Designing an antibody against a helix-turn-helix regulator

The target is a helix-turn-helix transcriptional regulator from Eubacteriales, possibly just one domain of it. Its site combines helices and loops, with charged and greasy side chains close together. The binder is an antibody Fv with chains VH and VL.

Target: MISYKPLWKLLIDHNMTKTDLQRAIKCSSNTIGKMTRGETISMKNLIEICELFNCQLSDIAIIENDKKIIEND

Starting design: VH: QVQLVESGGGVVQPGRSLRLSCAASGFTFSSYRMHWVRQAPGKGLEWVALIYAISGSTYYSDSVKGRFTISRDNSKNTLYLQLKSLRPDDTAVYYCVGNLQFYSPILEVHWGQGTLVTVSS VL: DIQMTQSPSSLSASIGDRVTITCRASRHIRKGLNWYQHKPGRAPKLLIYEASKLQAGVPSRFSGSGSGTDFTFTISSLQPEDFATYYCQQDDLPPDAFGGGTKVDIK

A model of the two together, with the target as the first chain:
């Protein structure tokens, strides 16, 4: 399971919506939907996000066990 | 030895076009996000545009959006700025600037010495 | 888009004085703020990055602090070579922006 929670926290820190991200990296609404559902997206889109925020891949997505999601603080 | 050398500046009439080039050497150009920064006579520094190293995504200041185009050719270690529909207030020294991506973003910053663009009748 | 308000626009100071310059961002930029020194006829020189980190080869009399929207740059004891124009610059998210500059002149 892929979690984009790190990315969603970055958006909040930058006062950005998911729509603002879509416009900034010029991706489809389906790409935003995939991230919202924890699905895979293209490496190109991941790189565009990393360049925008000057961060690494691990700063925008993590791989989680379903049990760890339940332990969310 | 790191170098960024701008060229293509000159005197041009309003409404005309110019293309600036910036030749890079002494560092891995393809790892650097690149910018153009300008300074009008008697004014402060103004950021103009940037292009990312990997994706090639571009961003522009509102003052030049729609008129200027930043591009790069990593195989030639060259950054470009196409200036169209030039106005007198585009008169400035144009600097080529590069900084290394994915580290502390300014740890490795390189500036050229600039090229003068003069837009006048 | 983002506005960087730098203050003061100019100041006069003597050698040995403590100089303080402020910069305010129109949106939160975390620590994505840099300080440059610019002397006529030369390319700008990076002094401080990530709000407070001293660039290699820069004297320790230069310092920076702040995060979010309010940032401060300080020269603890002004030297003859420090008479220049200083700029803050945001690079958190594009578009980037410079402050209006602060000219530091000899008194």
């Amino acid at each position: 399971m892929i979690s984009y929670k790190p990315l969603w926290k970055l958006l909040i820190d930058h006062n950005m919506t998911k729509t603002d991200l879509q416009r900034a990296i010029k991706c489809s609404s389906n790409t935003i939907g995939k991230m919202t559902r924890g699905e895979t997206i293209s490496m190109k889109n991941l790189i565009e996000i990393c360049e925008l925020f000057n961060c690494q891949l691990s700063d925008i997505a993590i791989i989680e066990n379903d049990k760890k999601i339940i332990e969310n603080d | 030895q790191v170098q960024l050398v701008e060229s293509g500046g000159g005197v041009v009439q309003p409404g005309r076009s110019l293309r600036l080039s910036c030749a890079a050497s002494g560092f891995t150009f393809s790892s650097y996000r690149m910018h153009w920064v300008r300074q009008a006579p008697g004014k402060g520094l103004e950021w103009v545009a940037l292009i990312y190293a990997i994706s090639g995504s571009t961003y522009y200041s509102d003052s030049v959006k729609g008129r200027f185009t930043i591009s790069r050719d990593n195989s030639k270690n060259t950054l470009y700025l196409q200036l169209k529909s030039l106005r007198p207030d585009d008169t400035a020294v144009y600097y080529c600037v590069g900084n290394l991506q994915f580290y502390s973003p300014i740890l490795e910053v390189h500036w050229g010495q600039g090229t003068l663009v003069t837009v006048s009748s | 888009d983002i506005q960087m308000t730098q203050s003061p626009s100019s100041l006069s100071a003597s050698i040995g004085d403590r100089v303080t310059i402020t910069c305010r961002a129109s949106r939160h930029i975390r620590k994505g703020l840099n300080w440059y020194q610019h002397k006529p006829g030369r390319a700008p020189k990076l002094l401080i990055y990530e709000a407070s980190k001293l660039q290699a080869g820069v004297p320790s009399r230069f310092s920076g602090s702040g995060s979010g929207t309010d940032f401060t740059f300080t020269i603890s004891s002004l030297q003859p070579e420090d008479f220049a124009t200083y700029y803050c610059q945001q690079d958190d998210l594009p578009p980037d922006a410079f402050g209006g500059g602060t000219k530091v002149d000899i008194k």

Every structure and binding effect here is a model prediction, and experiments might show otherwise. Numbering is sequential along each chain. Binder residues carry a VH or VL label, and unlabelled residues belong to the target. Each trial edits the parent, meaning the best design so far.

1. Q: In CDR-H2, VH I54 packs on I47 and hydrogen-bonds to E51 through its backbone, while VH S57 grazes E48. Do VH I54→D and VH S57→F hurt binding? A: Yes, predicted binding suffers badly, and the parent stays. The variant has no reliable pose. Aspartate probably sits poorly between greasy I47 and acidic E51, though the phenylalanine may contribute.

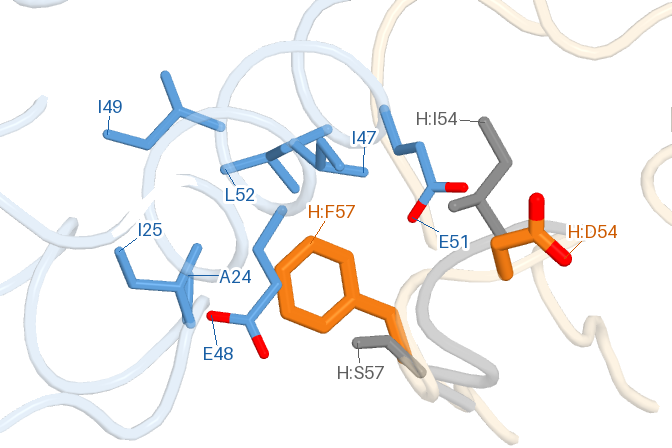
VH I54→D and VH S57→F laid onto the parent's pose near I47, E48 and E51, with old side chains gray, new ones orange and target residues blue. In every panel, a dashed line is a polar contact in that particular model; the discussion ignores those that don't recur across predictions.

2. Q: VH F102, in CDR-H3, packs on C50, E51 and C55, with a backbone hydrogen bond to N54. VL L93, in CDR-L3, packs on H14, L52 and F53. What is the likely effect of VH F102→W with VL L93→F? A: Likely a loss in binding, so neither is kept. The tryptophan lies on E51 and Q56, giving up the cysteines and the backbone bond. The phenylalanine touches M16, A24 and L52 but leaves H14 and F53. Both larger side chains seem to miss the original niches.

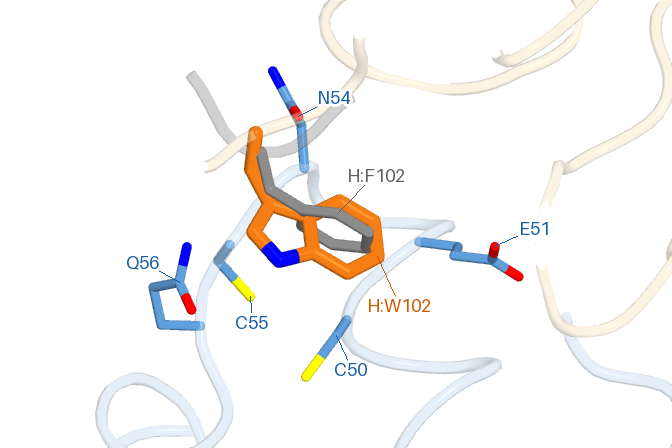
VH F102→W beside C50, E51, C55 and Q56.

3. Q: In CDR-H2, VH Y52 packs on E51, and VH S55 hydrogen-bonds to it through side chain and backbone. Might VH Y52→R with VH S55→I bind more poorly? A: Yes, poorer binding is expected, and the parent stands. No dependable pose emerges. Arginine could in principle pair with E51, but the edits remove a ring and a hydroxyl that probably help hold that glutamate.

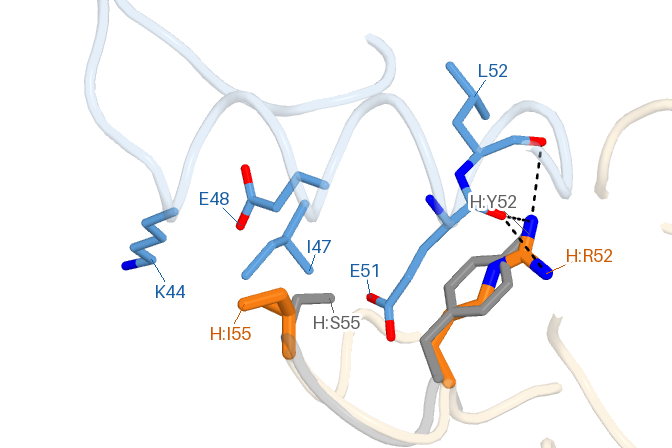
VH Y52→R and VH S55→I around E48, E51 and L52.

4. Q: VH R33, in CDR-H1, brushes E51, and VH Q101, in CDR-H3, brushes E51 and N54. In the model, do VH R33→Y and VH Q101→F tighten or loosen the complex? A: Neither; predicted binding is about the same, and the parent stays. The tyrosine makes no lasting contact. The new phenylalanine packs on C50, E51 and N54, but VH F102 loses C50 and E51, so one ring may simply displace the other.

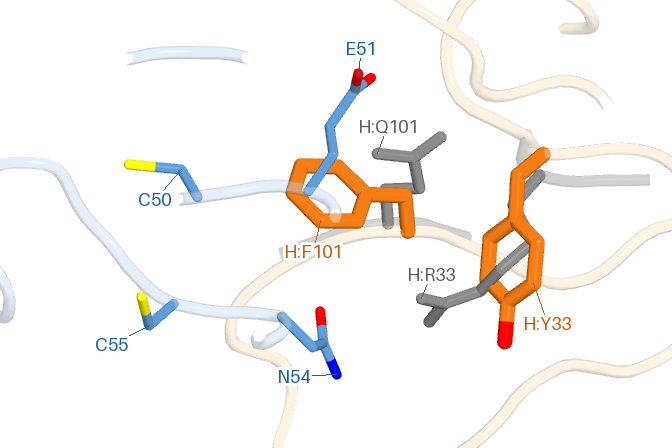
VH R33→Y and VH Q101→F near C50, E51 and N54.

5. Q: VH I54 rests on I47, and VL P94, in CDR-L3, rests on L52. Does combining VH I54→D with VL P94→F hurt binding? A: Yes, predicted binding falls steeply, and both are dropped. The model cannot place the variant with confidence. This aspartate has now fared badly with different partners, which casts suspicion on it, although replacing a rigid proline could also disturb CDR-L3.

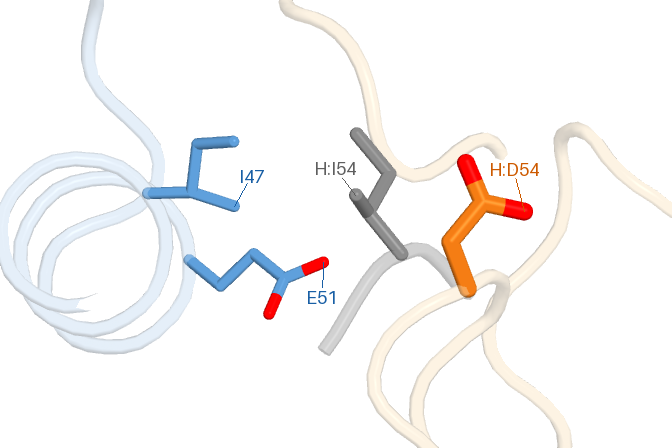
VH I54→D laid onto the parent's pose beside I47 and E51.

6. Q: VH S57 only grazes E48, whereas VL L93 sits against H14, L52 and F53. What should we expect from VH S57→R with VL L93→S? A: Likely a loss in binding, leaving the parent in place. The arginine forms a salt bridge with E48 and a hydrogen bond to the I25 backbone, but presses against positively charged K26. The serine merely brushes H14. Lost greasy packing, perhaps with charge repulsion, seems to outweigh the new bonds.

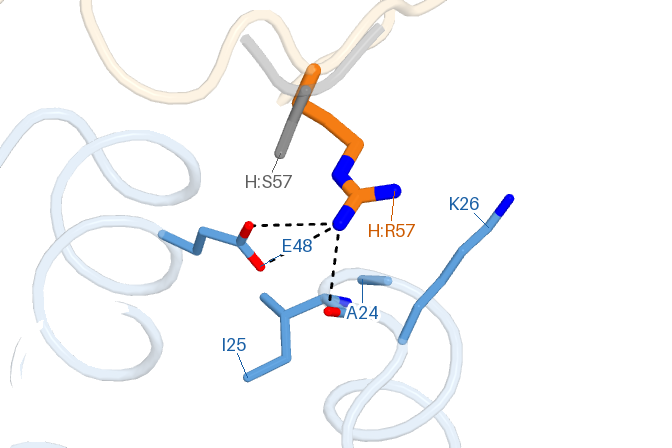
VH S57→R among I25, K26 and E48.

7. Q: VH A53, in CDR-H2, makes faint contact with E51, and VL L93 covers H14, L52 and F53. Would VH A53→K with VL L93→Q be expected to bind more poorly? A: Yes, much poorer binding is expected, and neither goes forward. With no trustworthy pose, contacts cannot explain the result. Polar glutamine plausibly suits the leucine's patch badly, and lysine may be too long for the alanine's space.

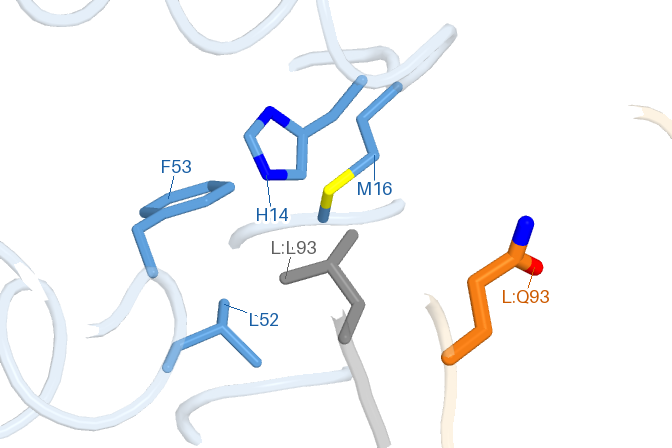
VL L93→Q with H14, M16, L52 and F53.

8. Q: VH R33 lightly touches E51, and VH S57 lightly touches E48. Do VH R33→Y and VH S57→D tighten or loosen the modelled complex? A: They loosen it greatly, so the parent stays. No settled pose is found. The tyrosine was tolerated in trial 4, making the aspartate the likelier cause, perhaps through repulsion by E48.

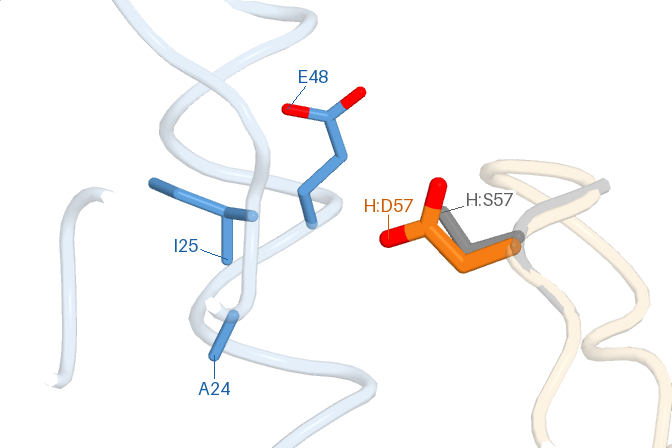
VH S57→D laid onto the parent's pose near A24, I25 and E48.

9. Q: VH S57 sits at the edge of E48, and VH V109, in CDR-H3, has no stable target contact. Do VH S57→I and VH V109→I hurt binding? A: No, they help predicted binding, and this variant becomes the parent. VH I57 packs on E48, while VH I109 stays off the target. VL R30 also gains packing on D13. An uncharged, branched side chain may suit the carbon stem of E48, though the edits are not tested separately.

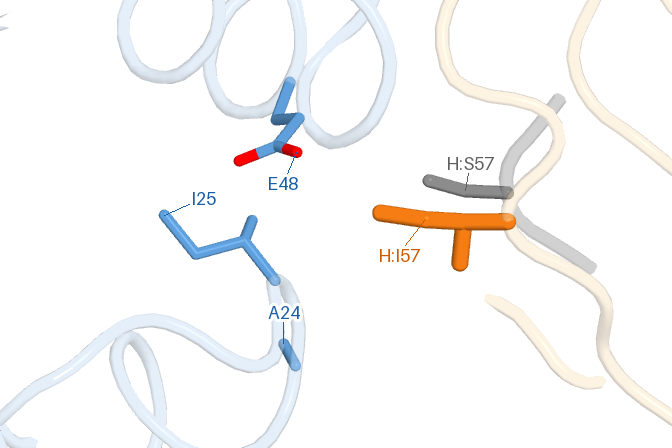
VH S57→I beside A24, I25 and E48.

10. Q: VH Y103, in CDR-H3, skims N54, and VL D92, in CDR-L3, hydrogen-bonds to H14. What is the likely effect of VH Y103→S with VL D92→N? A: Likely a gain in binding, and both are carried forward. The serine has no persistent contact, and the asparagine keeps the bond to H14. The contacts do not explain the gain, although shedding a negative charge might help near an acidic surface.

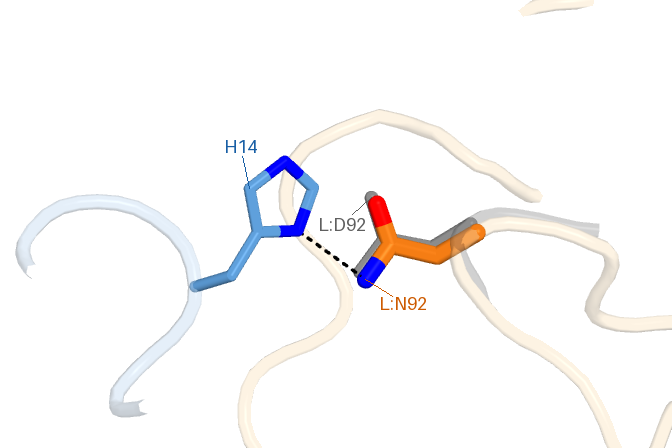
VL D92→N next to H14.

11. Q: VH F102 now packs on C50, E51, N54 and C55. VL R30, in CDR-L1, forms a salt bridge with D13 and packs on H14. Might VH F102→D with VL R30→Y bind more poorly? A: Yes, it should bind far more poorly, and the parent is retained. The model finds no convincing pose. Swapping a ring for an acid beside E51 is probably costly, and tyrosine cannot supply the salt bridge.

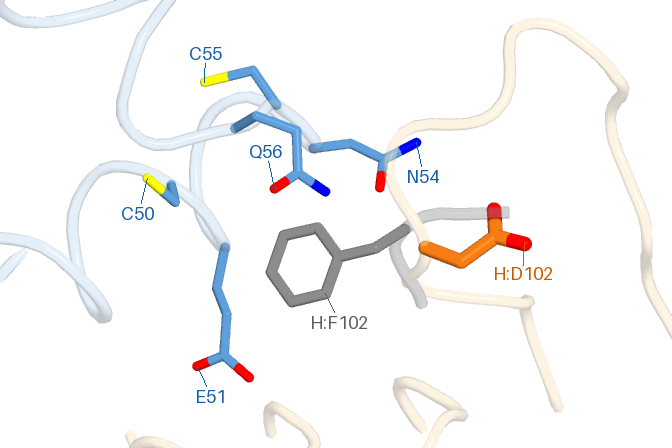
VH F102→D among C50, E51, N54 and C55.

12. Q: VH Y52 lies on E51, and VL L93 now packs on H14, M16, L52 and F53. In the model, do VH Y52→L and VL L93→N tighten or loosen the complex? A: They loosen it sharply, and neither is kept. The new leucine still packs on E51, but the asparagine only skims H14, and VH F102 loses its packing on N54. The uncovered greasy patch is the most visible explanation, though losing the tyrosine may also matter.

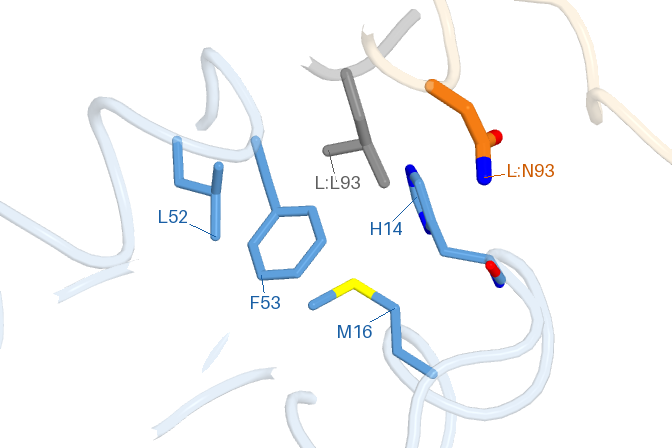
VL L93→N facing H14, M16, L52 and F53.

13. Q: VH F102 spans C50, E51, N54 and C55, while VL R30 pairs with D13 and leans on H14. Do VH F102→Y and VL R30→L hurt binding? A: Yes, predicted binding suffers, so the parent holds. The tyrosine adds a hydrogen bond to E51 and keeps the backbone bond to N54, but stops packing on N54 and C55. The leucine touches D13 and H14 without a salt bridge. Either loss could outweigh the added bond.

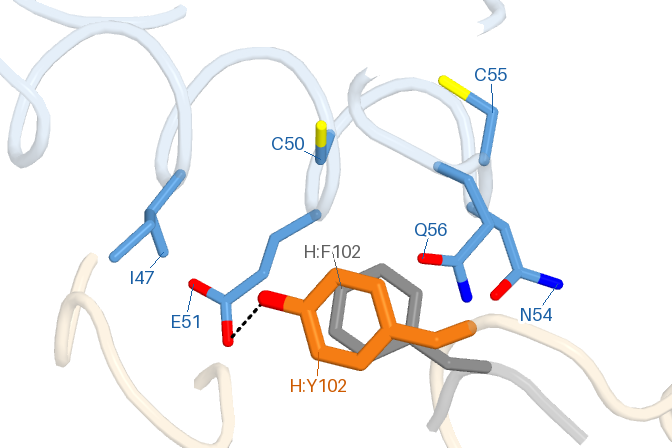
VH F102→Y near C50, E51, N54 and C55.

14. Q: VH F102 covers the patch around C50 and C55, and VL L93 covers the one around L52 and F53. What is likely to follow from VH F102→M with VL L93→S? A: Likely a large loss in binding, and the parent is unchanged. No credible pose remains. Flexible methionine may be a poor substitute for a flat ring, and serine already left the other patch bare in trial 6.

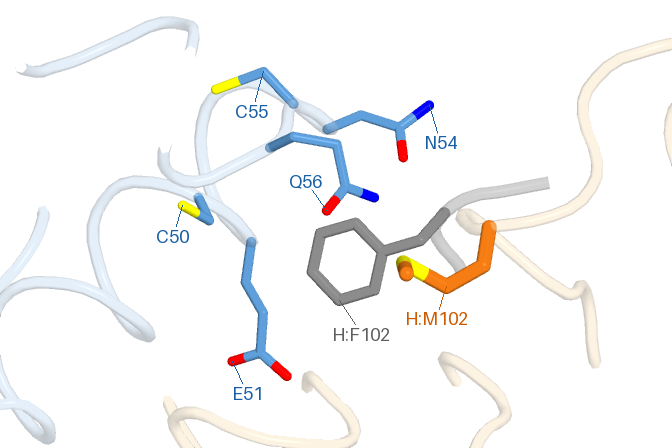
VH F102→M laid onto the parent's pose by C50, E51, N54 and C55.

15. Q: In CDR-H2, VH T58 brushes K26, and VH Y59 hydrogen-bonds to the A24 backbone. Could VH T58→V with VH Y59→L bind more poorly? A: Yes, poorer binding is expected, and both are set aside. The valine makes a backbone hydrogen bond to K26, but the leucine only grazes K26 and misses A24. VL L93 also loses its packing on H14. Leucine may be too short to reach A24.

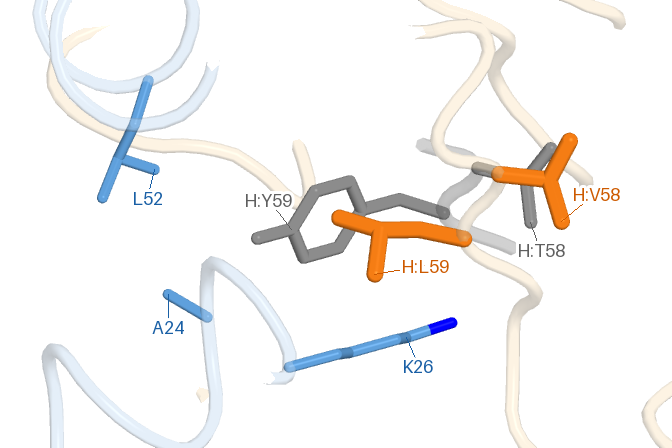
VH T58→V and VH Y59→L near A24, K26 and L52.

16. Q: VH Y59 bonds to the A24 backbone, and VH Q101 now packs on E51 and hydrogen-bonds to it. Do VH Y59→W and VH Q101→L tighten or loosen the modelled complex? A: They tighten it, and the variant becomes the parent. The tryptophan packs on A24, and the leucine on E51 and N54. Close packing apparently makes up for the lost hydrogen bonds, and unlike the ring in trial 4, leucine leaves the contacts of VH F102 intact. Neither edit can be credited alone.

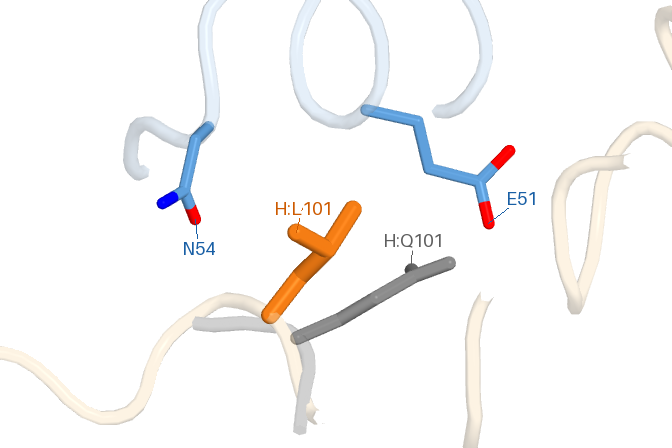
VH Q101→L beside E51 and N54.

The best design overall comes from trial 16 and carries VH S57→I, VH Y59→W, VH Q101→L, VH Y103→S, VH V109→I and VL D92→N. It is predicted to bind far better than the start, with a confidently modelled interface.

Final design: VH: QVQLVESGGGVVQPGRSLRLSCAASGFTFSSYRMHWVRQAPGKGLEWVALIYAISGITWYSDSVKGRFTISRDNSKNTLYLQLKSLRPDDTAVYYCVGNLLFSSPILEIHWGQGTLVTVSS VL: DIQMTQSPSSLSASIGDRVTITCRASRHIRKGLNWYQHKPGRAPKLLIYEASKLQAGVPSRFSGSGSGTDFTFTISSLQPEDFATYYCQQDNLPPDAFGGGTKVDIK

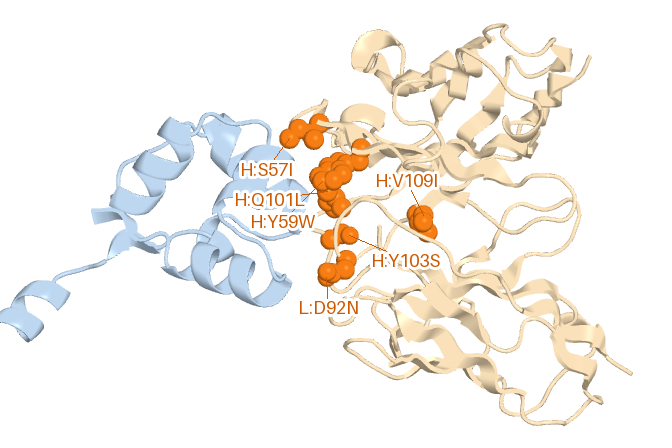
The whole final complex, with the target pale blue, the binder pale orange and side chains that differ from the start as orange spheres.

What does this target want? The predictions favor phenylalanine at VH 102, against C50, E51, N54 and C55, and leucine at VL 93, against H14, M16, L52 and F53. Every variant replacing either fares worse, though always alongside another edit. They also favor surrounding E51 with VH Y52, the greasy VH I54 and the hydroxyl of VH S55. On the light chain, VL R30 supplies a positive charge for D13, VL N92 a neutral hydrogen-bond partner for H14, and VL P94 packing for L52.

Around this core, the predictions favor nonpolar packing: isoleucine at VH 57 on I25 and E48, a large ring at VH 59 on A24, and leucine at VH 101. They argue against acids at VH 54, 57 or 102, polar or bulkier residues at VL 93, and trading established core packing for an extra hydrogen bond or salt bridge.